User: The target is the bacterial large ribosomal subunit protein uL6.

Target sequence: MSRIGKKPITIPTGVEVTITGHSVAIKGPKGTLRREFPAEVKIAKEKDHLVCSIPPESDKAVRAKFGLVRSLLNNMVIGVTKGFTRELEVVGLGYKVKAEGPKVTFNIGYSHPVVFEPPKEVSLKVEPGAKQPGGLDVAARVIVTGIDKQMVGQVAADIRAIKPPCHYKGTGIRYAGEQVRIKEGKKLAA

Starting binder: GDDDDDELVDLAFEILELLEEEPENPEYKKKFRKFRRKVKKSGGKNAELWEMILKELEIMIEAQ

This is the structural model for those sequences.
């Protein structure tokens, strides 16, 4: 079967699921997530699994939501047990990044420092960068962590947007592993 | 049309299955681009609902 919506979700030990109408709360070691889901998708707890279902002959958009709801629930279970992490690399000569409590301050070539404060549900950690032969060094790494996958992703995207990678210099904030193409054959000095 | 909606359902499930089972396989990115293009061209009665599904899929992919 190629339809992920019918695939049950294992409820690990230490995870509690409470279903009230269309609201699902999932409590685990790392915290609690709660989300409202579309009424068309029924969510049930069967022994140690979560199972989604929809009425037979449901509209095609409802069938697509069915698969989506199952995937979102799975992410909630993962979030409250393992959590989610995104890593960003700050690239540029002389760039500095400093954590000050929950806030992170970027000194990245603007005329003033840029201060980023995450929502309470997301934590930021600044780690040392690395030297890169034949290229610009990674000045610092910023680690975005939280139990809500969407919030982690959004915060990582917001941080990257502070200074997206420059296709000419290669400087800026990028996701770890992001391919940044340098245009027009320009090379950085060795 | 109804044929377009069938393809949208198939693409949505293929993307979700790849994200869970083969997250290292970049094929989900190609499928998402096709899905987005088709949703933007769709003008049917479910266009608003498909746009909502598109936004949720985009969030999941960007968080990957």

Reply: All structures and binding outcomes discussed here are computed rather than measured.

User: What does Glu17Leu do in the binder's first helix?

Reply: It ranks worse than the starting design, which remains the reference. Glu17 rests against the target's Ser2 and Ile4, whereas leucine only grazes them, and the binder's Glu20 also loses touch with Ile4. A more hydrophobic side chain apparently gains nothing here if it fits less closely.

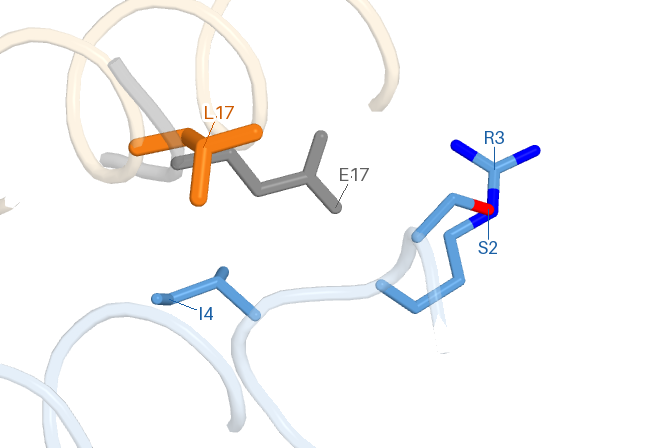
Glu17Leu beside target Ser2, Arg3 and Ile4, with the old side chain gray, the new one orange and target residues blue. Here and below, any dashes link polar atoms that lie close in one sampled model; a bond that most other predictions lack is treated as absent in the text.

User: And Ala12Gln, in the same helix?

Reply: The ranking is about level, so it is not kept. Alanine hardly reaches the target's Ala64, while glutamine lies against it and hydrogen-bonds to its backbone. The binder gains contacts with Gly153 and Tyr175, but its Leu16 and Trp50 lose some, so the changes may cancel.

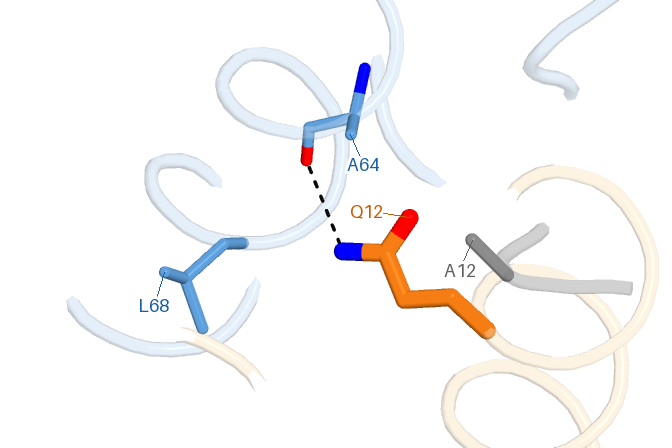
Ala12Gln with target Ala64 and Leu68.

User: What about Ile53Glu, in the third helix?

Reply: That is a large predicted loss. Isoleucine sits against the target's Ala61 and Lys65, and glutamate shifts to Ala64 and Leu68. Placing a charge against those nonpolar side chains is probably costly, and a new backbone hydrogen bond between binder Gln64 and target Arg86 does not compensate.

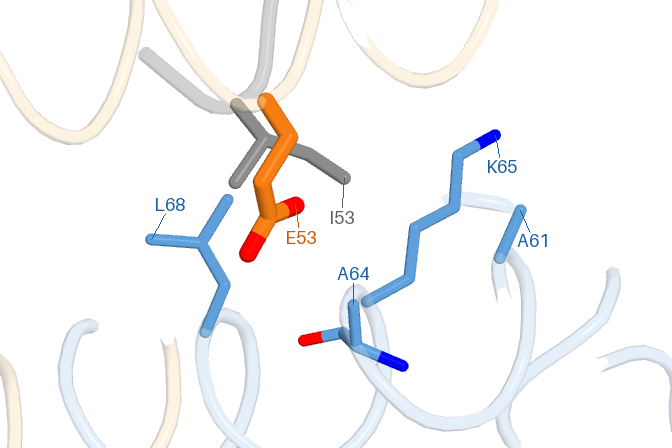
Ile53Glu among target Ala61, Ala64, Lys65 and Leu68.

User: How does Glu17Ile/Ala63Asn fare?

Reply: The pair ranks far worse. Ile17 keeps the target's Ile4 but loses Ser2. Near the end of the third helix, Asn63 adds a hydrogen bond to the backbone of target Lys149, which alanine simply touches. Meanwhile the binder's Gln64 loses its own bond to Lys149, and Trp50 leaves target Lys60. Neither mutation can be blamed separately.

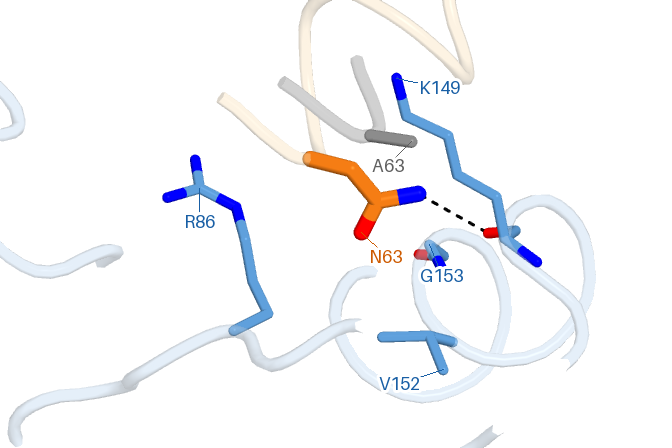
Ala63Asn near target Arg86, Lys149, Val152 and Gly153.

User: What happens with Ile53Trp?

Reply: This variant falls far below the reference. Its placement on the target is too uncertain to read contacts from. Tryptophan may be too bulky for isoleucine's spot by the target's Ala61 and Lys65, which would suggest that size matters here as well as polarity.

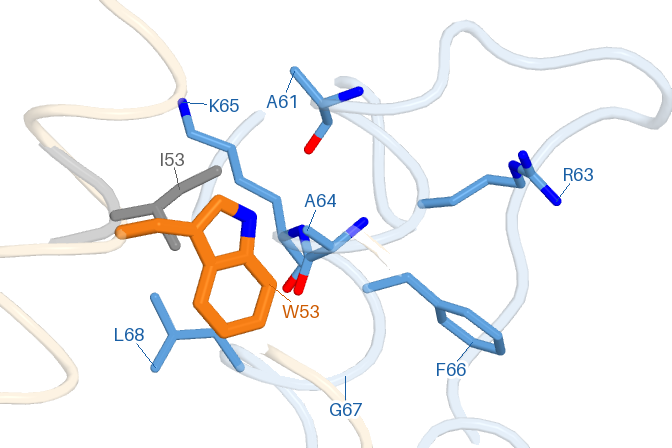
Ile53Trp laid onto the earlier design's pose, with target residues Ala61 and Arg63 through Leu68.

User: And Ile59Met, farther along the third helix?

Reply: There is no real change, and isoleucine stays. Both side chains lean on the target's Gln150, so this position seems to tolerate some variation in hydrophobic shape.

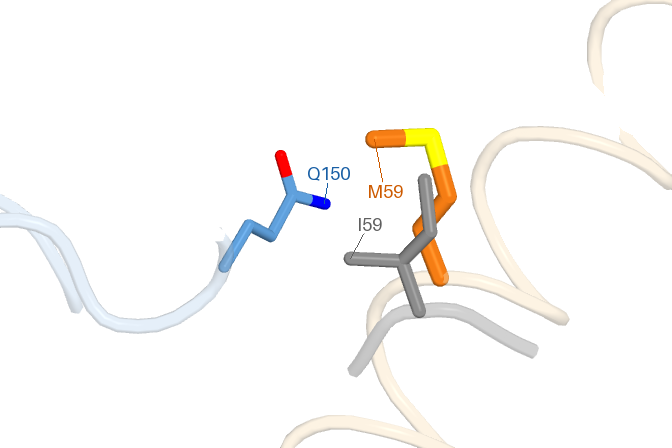
Ile59Met beside target Gln150.

User: What about its neighbor, Met60Gln?

Reply: The predicted loss is large. Methionine nestles against the target's Ser71 and Leu72, but with glutamine no reliable binding arrangement emerges. The two are similar in length, so the likely problem is a polar amide where the target offers hydrophobic contact.

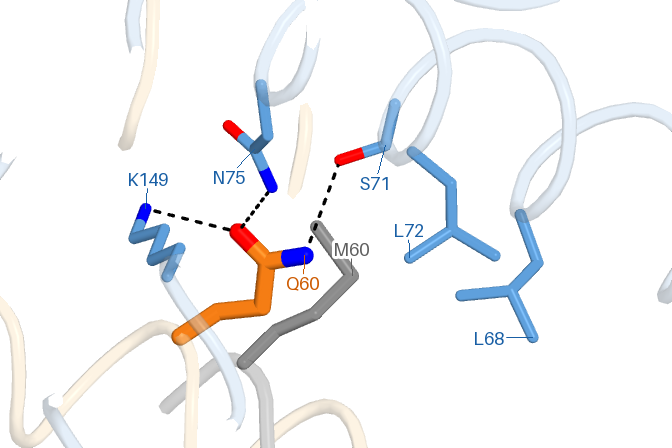
Met60Gln with target Leu68, Ser71, Leu72, Asn75 and Lys149.

User: Back in the first helix, what does Phe13Tyr do?

Reply: It ranks better and becomes the reference. The ring keeps phenylalanine's contacts with the target's Arg3, Ile4, Arg63 and Gly67, and tyrosine adds hydrogen bonding to the backbone of Arg63 and Gly67. Giving the hydroxyl partners while preserving the ring's fit plausibly explains the gain, although binder Met60 loses contact with Ser71.

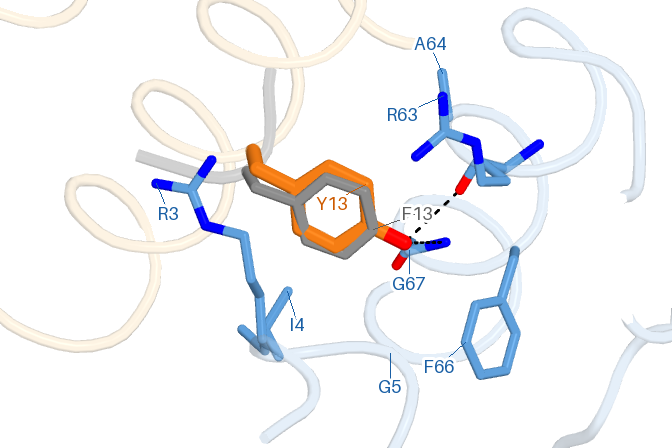
Phe13Tyr among target Arg3, Ile4, Arg63 and Gly67.

User: How does Ala12Gln do with Tyr13 present?

Reply: Again the ranking is essentially unchanged, and it is left out. Glutamine reaches the target's Ala64 and bonds to its backbone as before. The binder's Met52 and Glu62 gain contacts while Leu16, Glu20 and Trp50 lose some, which looks like another even trade.

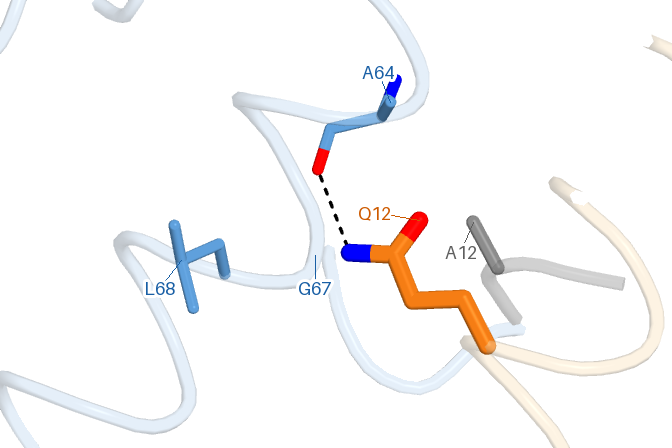
Ala12Gln with target Ala64, Gly67 and Leu68.

User: And Asp6Glu/Trp50Phe, in the first and third helices?

Reply: Together they rank worse. Asp6 forms a salt bridge with the target's Lys60, whereas Glu6 pairs with Arg63 instead. Trp50 touches the target's Ala61 and Ala64 region, but the smaller phenylalanine makes no lasting contact. Lost packing is a plausible cause, though the switched salt bridge could also contribute.

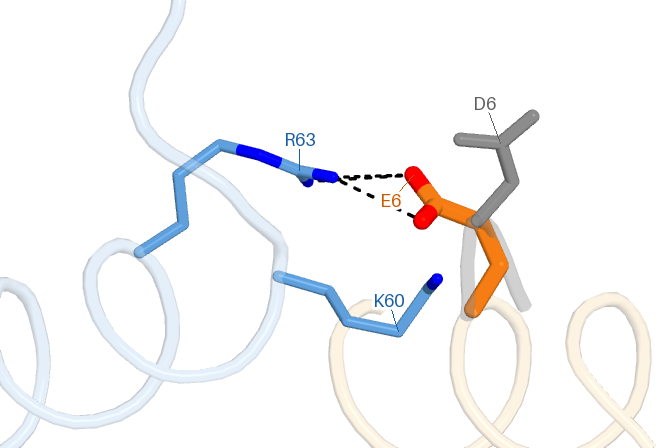
Asp6Glu with target Lys60 and Arg63.

User: What about Asp5Glu, early in the first helix?

Reply: This is a predicted gain, and it joins Tyr13 in the reference. Both residues lie against the target's Lys60, so the contacts do not explain the difference. Glutamate generally suits a helix better than aspartate does, which might help.

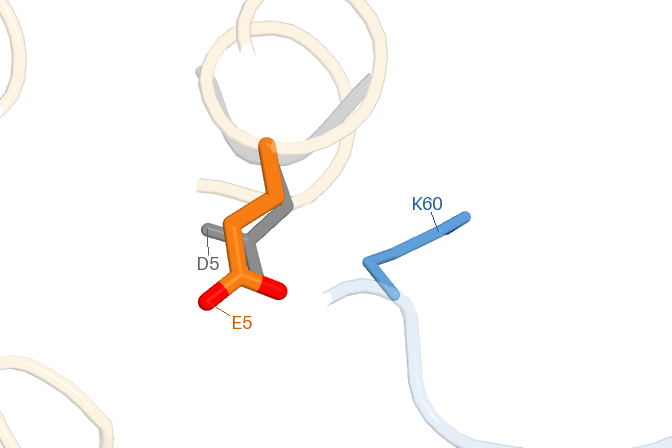
Asp5Glu beside target Lys60.

User: What does Gln64Asp do at the binder's tail?

Reply: It ranks worse. Glutamine's hydrogen bond to the target's Lys149 gives way to a salt bridge with the same residue. Pairing charges is not automatically an improvement, and the shorter aspartate may pay more to shed water than it recovers.

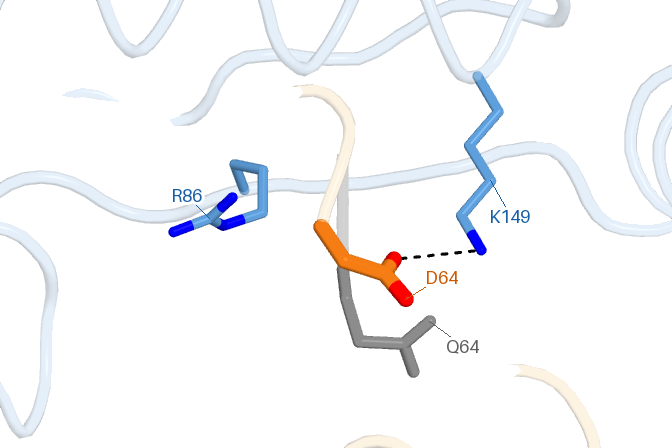
Gln64Asp with target Arg86 and Lys149.

User: And Glu20Met, late in the first helix?

Reply: The result is a large predicted loss. Methionine preserves contact with the target's Ile4 but cannot form glutamate's salt bridges to Lys7 and Arg70. That basic patch appears to need an acidic partner.

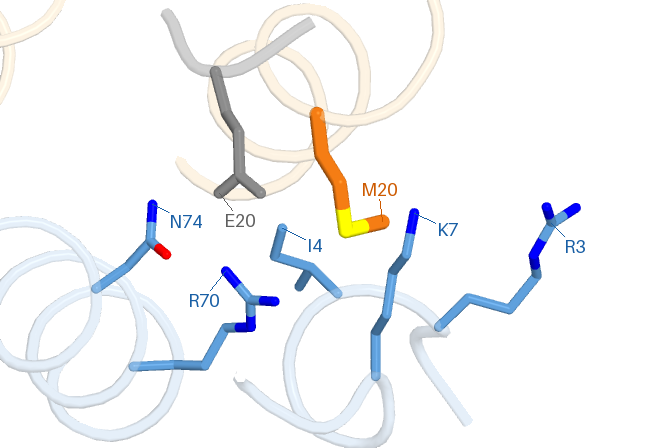
Glu20Met with target Ile4, Lys7 and Arg70.

User: How does Glu20Asp/Glu62Arg compare?

Reply: It ranks worse than the reference. Asp20 retains the target's Ile4 and Lys7 but loses Arg70, perhaps for lack of reach. In the third helix, Glu62's backbone hydrogen bond with target Arg86 disappears, and Arg62 only brushes Gly153, Gln154 and Ala157. Either mutation, or both, could be responsible.

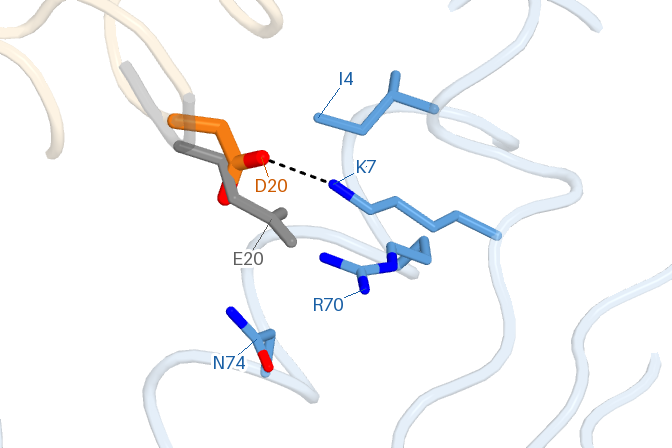
Glu20Asp with target Ile4, Lys7, Arg70 and Asn74.

User: What about Ala12Gln/Ile59Leu?

Reply: This variant ranks better and becomes the reference. Gln12 again bonds to the backbone of the target's Ala64, and Leu59 touches Gln154 as well as isoleucine's partner, Gln150. Nearby, binder Leu16 trades target Leu68 for Ser71, and Met52 picks up Leu68. Ala12Gln alone was neutral in earlier backgrounds, but Ile59Leu never appears alone, so the gain belongs to the pair.

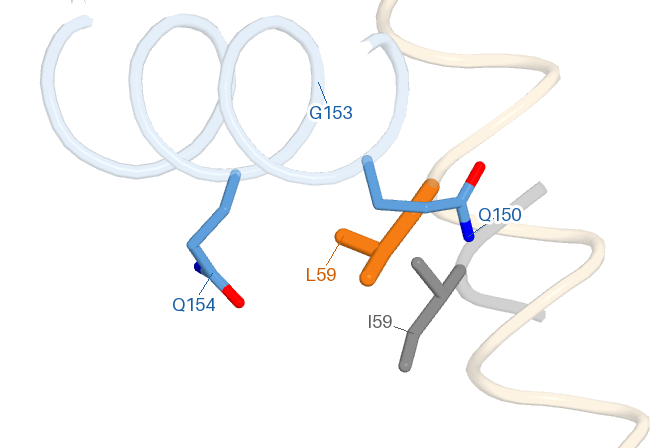
Ile59Leu with target Gln150, Gly153 and Gln154.

User: Which design is best overall?

Reply: The one carrying Asp5Glu/Ala12Gln/Phe13Tyr/Ile59Leu. It ranks far better than the start, and its interface is predicted with confidence.

Final binder: GDDDEDELVDLQYEILELLEEEPENPEYKKKFRKFRRKVKKSGGKNAELWEMILKELELMIEAQ

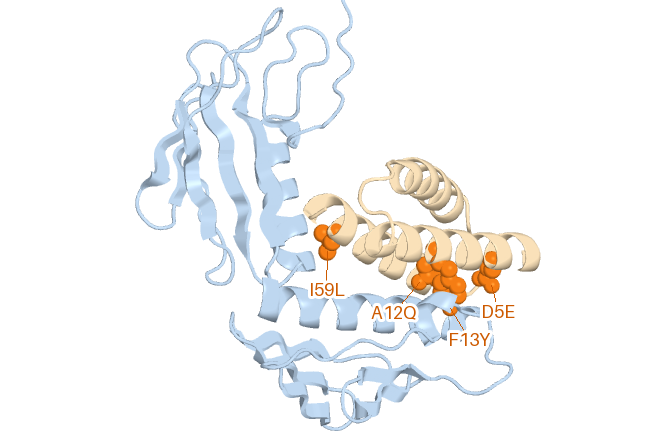
The final complex, with the target pale blue, the binder pale orange and side chains that differ from the start as orange spheres.

User: So what does this target want from a binder?

Reply: The predictions favor two helices with well-fitted hydrophobic side chains, flanked by acidic ones. In the first helix, they favor tyrosine at 13, lying against the target's Ile4 and Gly67 and bonding to the Arg63 backbone, with Leu16 alongside. Glutamate at 20 serves the target's Lys7 and Arg70, while Glu5 and Asp6 meet Lys60. Glutamate also ranks above leucine at 17.

In the third helix, they favor a medium-sized hydrophobic residue at 53, by the target's Ala64, and methionine at 60, against Leu72. Position 59 accepts several hydrophobic shapes, with leucine favored in combination with Gln12. Glu56 pairs with the target's Arg35, and neutral Gln64 bonds to Lys149. Trp50, Glu62 and Ala63 are reasonable to keep, though they change only in double mutants.

The predictions argue against charge or great bulk at 53, a polar amide at 60, and removing the acid at 20. They also caution that a new hydrogen bond or salt bridge need not help, especially when it displaces an existing contact.